Biochemist: What are the two sequences?

Structural biologist: The target is a bacterial SWIM-type domain-containing protein, possibly just one domain of it: MGQSIEFDVRDPTLVECRVTFVKSGDNLSVFCTCEMGRRQQYCAHRLDILRGDTSGIVSDNVAEAASIGQWAVGTDVYSAMLEIEQCEHRAAEADRRLDEAKLRLGVAMRD

The starting design is a 91-residue minibinder: SEEKKERIEKKKEIARKIIREIIEVVESGRRLSEEELREYAERIAEEIKKNPEDWEEVADILDDVYDRSYDYRIKKYIKELREMIEELLSQ

Predicted complex (target, then binder):
């Protein structure tokens, strides 16, 4: 027996969309009506709610977002989300180290 | 005034459209060149130069996107976009 929670979302650029989470057994399906979601591709509207960020939710049911975290545990969706977060962290660290290396080179070349 | 509010809202919508384009590039796995980002900055700066006092309200949109994004590349592009606009406005 499946359960479904639906949120109306508005992002900082005023894109308005509907994000739907469907729990069926141990499986979680997530849909978004935005352009990327209609193409069955990644979008931040879905990921933000999965990570517990409710700032974009404009529907009356913000409290239901707590259920999404519970539904996601152990799913392929949650695993993919964690991998994205790890990759984002590594990319930011690599960029910081590159900036530091360029600074060191610039200092070393001065004189 | 109602005229001032409408003026600022038009500039905000220009900024929103540009930010949406940036997000779509990043989410599709593509990258923006420095030249492409500069062209975006020039489009926004051109509108802001007409009434420079409008920048604060338009910049709030960039700041909100920056603050709410978890995506490293989006945060980087928005920060760079903001810096380029401010550089152009100081000329």

Every structure and outcome here is a computed prediction, and none comes from an assay.

Biochemist: Where does the binder sit?

Structural biologist: Its first helix lies against target T13 to V15, M36 and Y42 to A44. Its third helix covers target P12, and the following loop and fourth helix meet an acid-rich surface that includes target D48, E88 and D95.

Biochemist: With R20I, in the first helix, does the binder attach better?

Structural biologist: No, it is predicted to attach far less well. R20 hydrogen-bonds to the backbone of target T13 and rests against T13 and V15. Isoleucine's side chain cannot make that bond, which may be why the mutant finds no reliable placement.

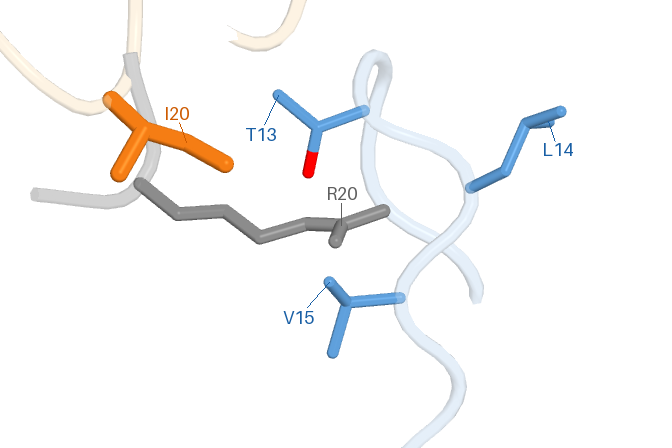
R20I beside target T13, L14 and V15, with the old side chain gray, the new one orange and target residues blue. The close-ups each come from a single predicted structure, whose polar contacts are dashed; some don't hold up in repeat predictions, and the text doesn't count them.

Biochemist: Verdict on R16S, one turn earlier?

Structural biologist: Detrimental, as modelled. Arginine lies across target T13 and L14, while serine reaches only T13. Binder E27 and Y72 also lose hydrogen bonds, so the long side chain may help seat the whole binder.

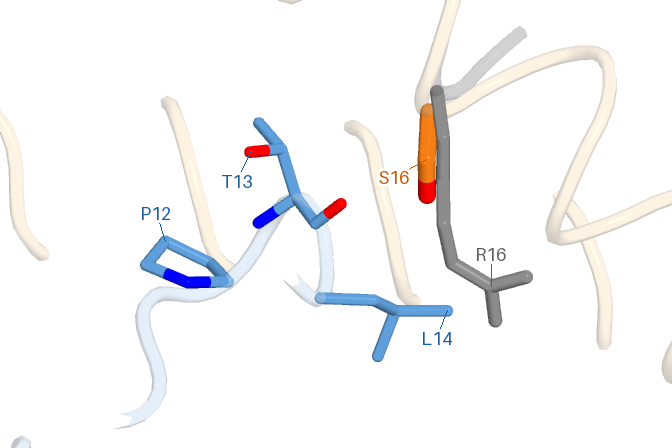
R16S with target P12, T13 and L14.

Biochemist: Is V65L, in the third helix, worth pursuing?

Structural biologist: No, it is expected to bind worse. Valine touches target P12, and leucine touches both P12 and T13. The contacts don't explain the loss.

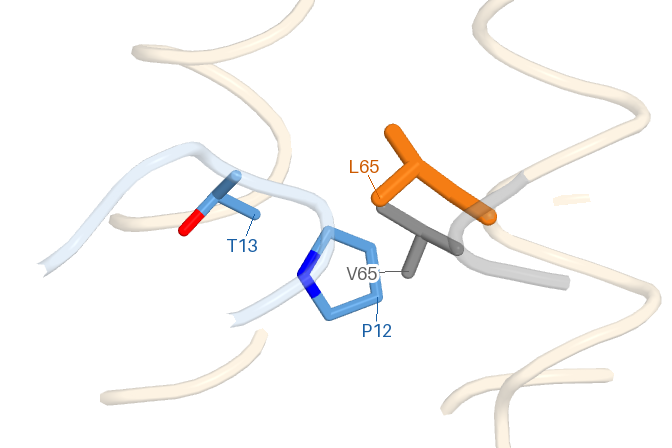
V65L with target P12 and T13.

Biochemist: Would binding suffer with Y72D, in the fourth helix?

Structural biologist: Yes, badly, in the prediction. Y72 lies over target A91, A92 and D95, hydrogen-bonding to D95 and, through its backbone, to E88. The mutant has no dependable pose, plausibly because aspartate removes the ring and puts negative charge among acids.

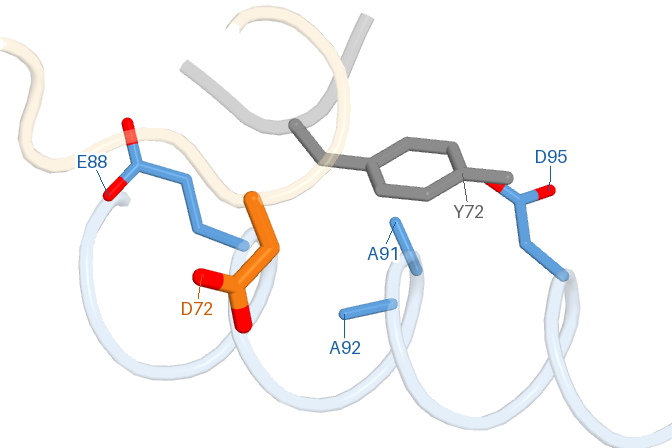
Y72D with target E88, A91, A92 and D95.

Biochemist: What do you expect from R16N with Y72F?

Structural biologist: Binding is likely much impaired relative to the working design, and no convincing complex forms. Asparagine shortens the side chain that spans target T13 and L14, and phenylalanine lacks the hydroxyl for bonding to D95. Either or both could be responsible.

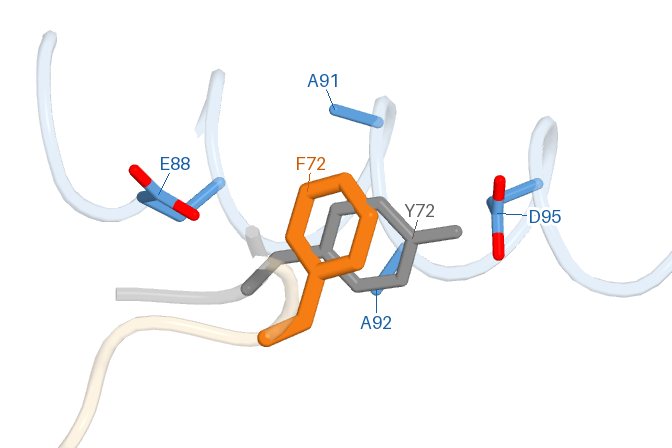
Y72F with target E88, A91, A92 and D95.

Biochemist: Would R16D with E27K make the binder better?

Structural biologist: Probably not; it looks far worse, with no settled pose. Both replacements reverse a charge in the first helix. E27 normally nestles against target Y42 and C43 and accepts a backbone hydrogen bond from A44, which lysine's side chain cannot do. Its effect can't be separated from that of R16D.

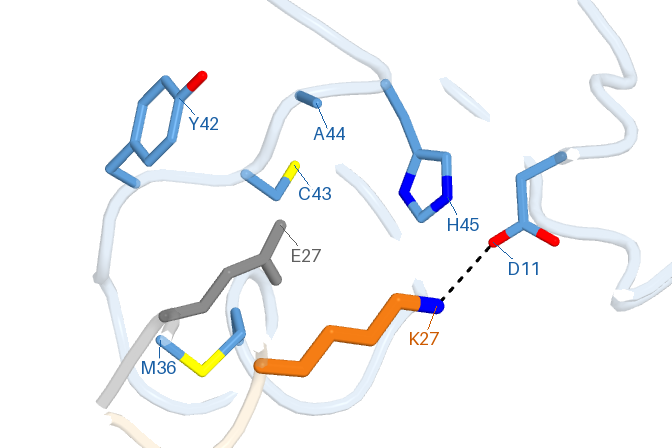
E27K with target D11, M36, Y42, C43, A44 and H45.

Biochemist: Does Y72E attach better than the working design?

Structural biologist: No, less well, by prediction. Of tyrosine's contacts, glutamate keeps only target A92, although binder K76 gains a salt bridge to target D99. Like aspartate, it seems a poor match for this acidic helix.

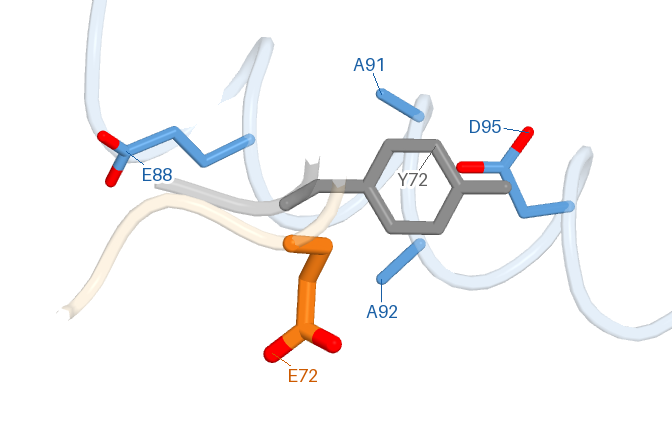
Y72E with target E88, A91, A92 and D95.

Biochemist: Your verdict on E27Q with Y70F?

Structural biologist: Neutral, as computed. Glutamine trades the target's Y42 to A44 stretch for M36. In the binder's loop, Y70 touches target D48, R51 and D53 and hydrogen-bonds to D53, whereas phenylalanine lies against L47, R51, E85 and E88. The effects could be small or could cancel, and neither replacement is kept.

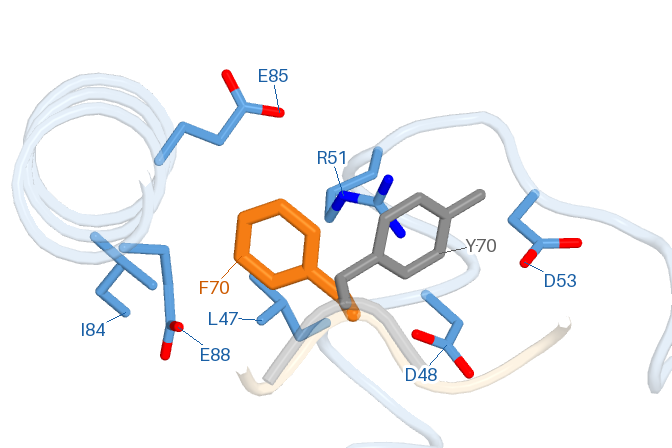
Y70F with target L47, D48, R51, D53, I84, E85 and E88.

Biochemist: Is E27Y worth pursuing?

Structural biologist: Not for binding, which is predicted to be about unchanged. Tyrosine loses the bond to target A44 but spreads over M36, Y42, C43 and A44. Broader packing may make up the difference. The working design keeps E27.

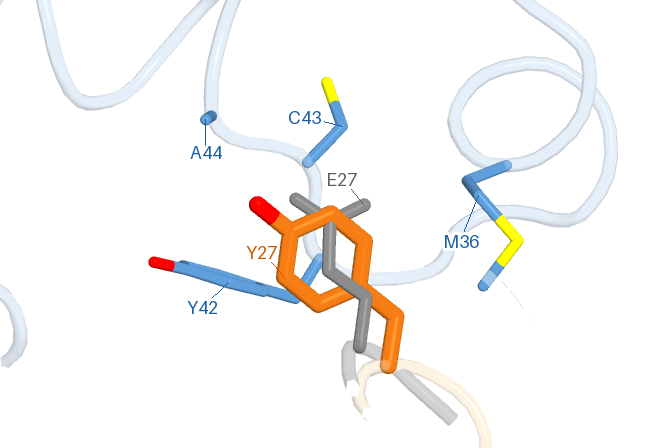
E27Y with target M36, Y42, C43 and A44.

Biochemist: Would binding suffer with E27L?

Structural biologist: Yes, it is expected to. Leucine touches only target M36, providing neither glutamate's hydrogen bond nor tyrosine's coverage. Binder Y70 also leaves target D53, and new salt bridges from binder R68 to D48 and K76 to D99 apparently don't compensate.

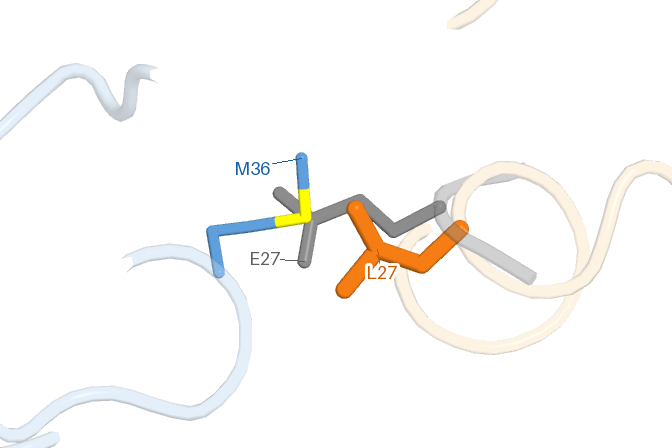
E27L with target M36, the old binder laid onto the new pose.

Biochemist: What is the outlook for Y72H?

Structural biologist: Binding is likely improved, and this becomes the working design. Histidine keeps the backbone bond to target E88 and the packing on A91, A92 and D95. It gives up the hydrogen bond to D95 but bonds and packs against E88 itself. A compact ring that donates a hydrogen bond seems to suit this spot. Meanwhile, binder Y70 shifts from D48 and D53 toward E88, and R68 bonds to the backbone of target R10.

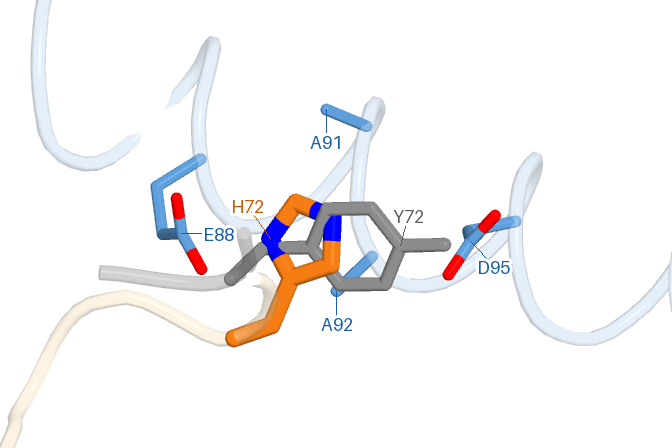
Y72H with target E88, A91, A92 and D95.

Biochemist: Would I19T, in the first helix, make the binder better?

Structural biologist: Probably not; it looks worse. Isoleucine rests on target T13, which threonine only grazes. A polar group may be unwelcome at this otherwise hydrophobic position.

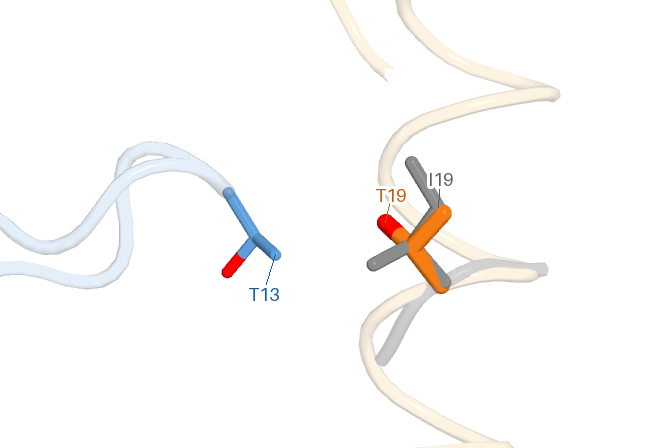
I19T with target T13.

Biochemist: After H72S, does the binder attach better?

Structural biologist: No, the model has it attaching less well. Serine preserves the hydrogen bonding to target E88, but its packing shrinks to A92, and binder Y70 returns to D48 and D53. That suggests histidine's ring matters along with its bonds.

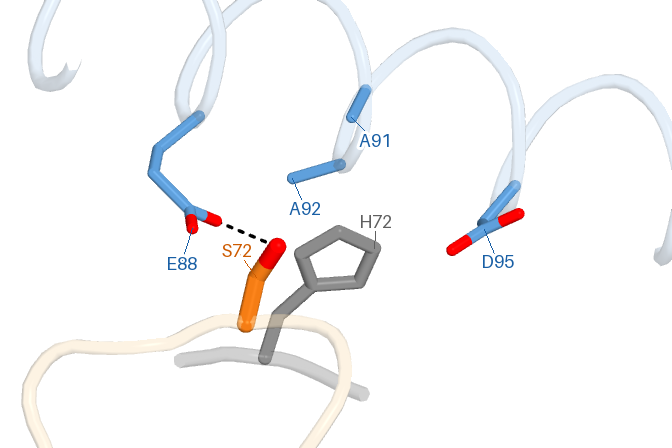
H72S with target E88, A91, A92 and D95.

Biochemist: Verdict on R20Q with R68I?

Structural biologist: Strongly detrimental in the prediction, with no trustworthy placement. In the working design, R20 bonds to the backbone of target T13, while R68, in the third helix, bonds to that of R10 and covers P12. Both arginines go at once, so I can't apportion the loss.

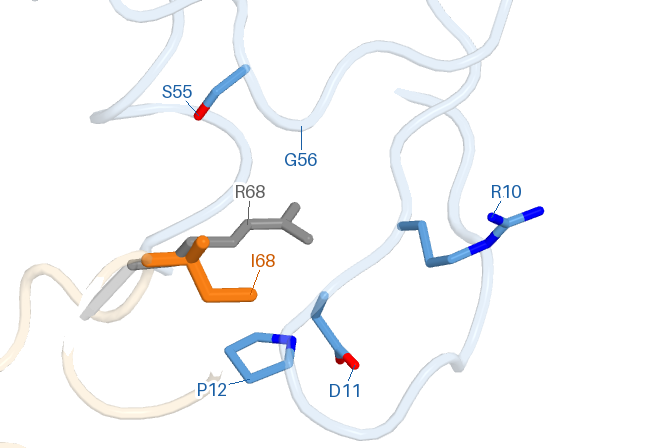
R68I with target R10, D11, P12, S55 and G56.

Biochemist: Is I19V worth pursuing?

Structural biologist: Not for binding; the computed result is about the same, so I19 stays. Valine still rests on target T13. It is about threonine's size, which suggests that polarity is the trouble with I19T.

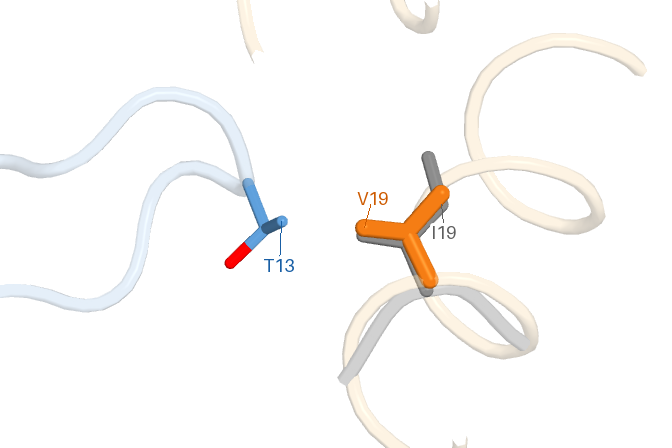
I19V with target T13.

Biochemist: Would binding suffer with I19L and E24L together?

Structural biologist: No, it is predicted to improve, and both join the working design. E24, in the first helix, starts out touching target M36 and pairing with R39, but by now has no stable partner. L24 settles against E35 and M36, swapping a charge near a target acid for nonpolar packing. L19 only brushes T13. Binder Y70 gains target E85, while R68 loses its bond to R10. L24 is the tempting explanation, but no mutant isolates it.

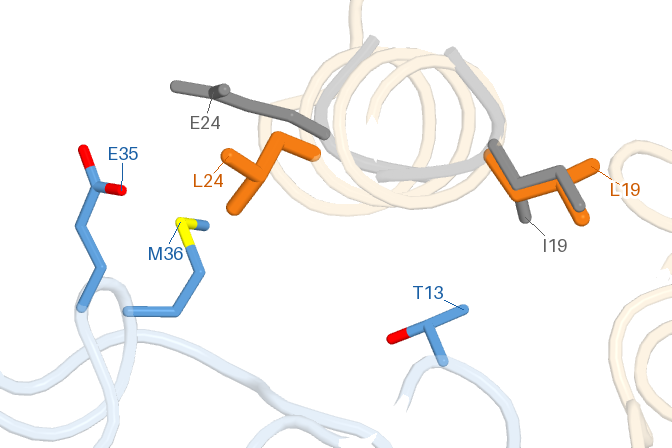
E24L and I19L with target T13, E35 and M36.

Biochemist: What do you expect from D64L, in the third helix?

Structural biologist: Binding is likely improved over the working design, so the replacement is kept. Aspartate hardly reaches target P12, whereas leucine sits against it, and neighboring V65 now touches target T13 too. Proline's nonpolar ring plausibly prefers a hydrocarbon partner to a carboxylate.

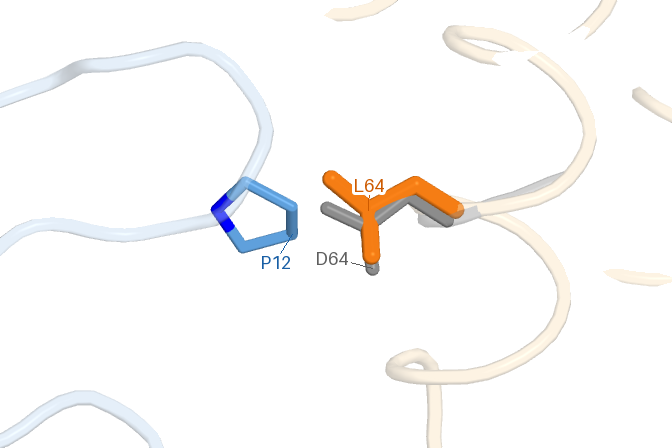
D64L with target P12.

Biochemist: Would R20F with K76V make the binder better?

Structural biologist: Probably not; it looks far worse, and the pose becomes uncertain. Phenylalanine cannot supply R20's bond to the target T13 backbone. Valine removes the salt bridges that K76, in the fourth helix, now makes with target D95 and D99. Their separate costs are unknown.

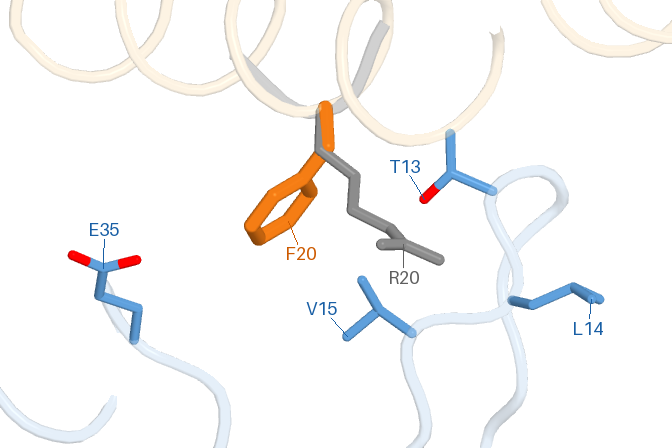
R20F with target T13, L14, V15 and E35, the mutant laid onto the earlier design's pose.

Biochemist: Which design comes out best overall?

Structural biologist: The one carrying I19L, E24L, D64L and Y72H, which is predicted to bind far better than the start, with a confidently modelled interface: SEEKKERIEKKKEIARKILREIILVVESGRRLSEEELREYAERIAEEIKKNPEDWEEVADILDLVYDRSYDHRIKKYIKELREMIEELLSQ

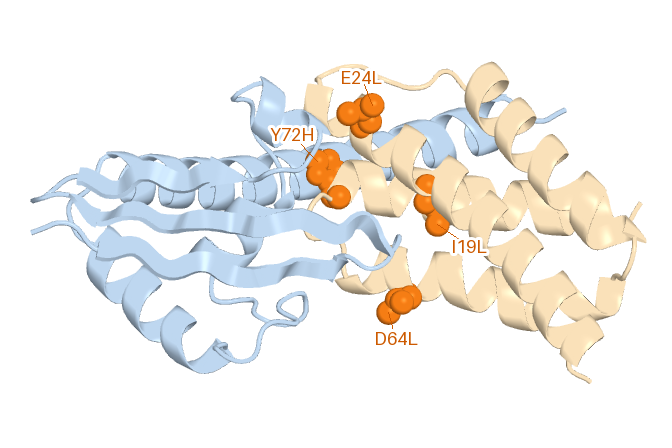
The whole final complex, with the target pale blue, the binder pale orange and side chains that differ from the start as orange spheres.

Biochemist: So what does this target want from a binder?

Structural biologist: The predictions favor a close fit around target P12 to V15. That means arginine at binder 20 for the T13 backbone, the long R16 across T13 and L14, and L64, V65 and R68 around P12. Position 19 does best when hydrophobic. Farther along the first helix, they favor L24 against target E35 and M36, though it appears only alongside L19, and either glutamate or tyrosine at 27 against Y42 to A44.

On the acidic side, they favor histidine at binder 72, bonding to target E88 and covering A91 and A92. The best design also has an aromatic ring at 70 against target L47 and R51, and K76 pairing with D95 and D99.

They argue against replacing R20, shortening R16, putting threonine at 19 or leucine at 27 or 65, and placing an acid or serine at 72.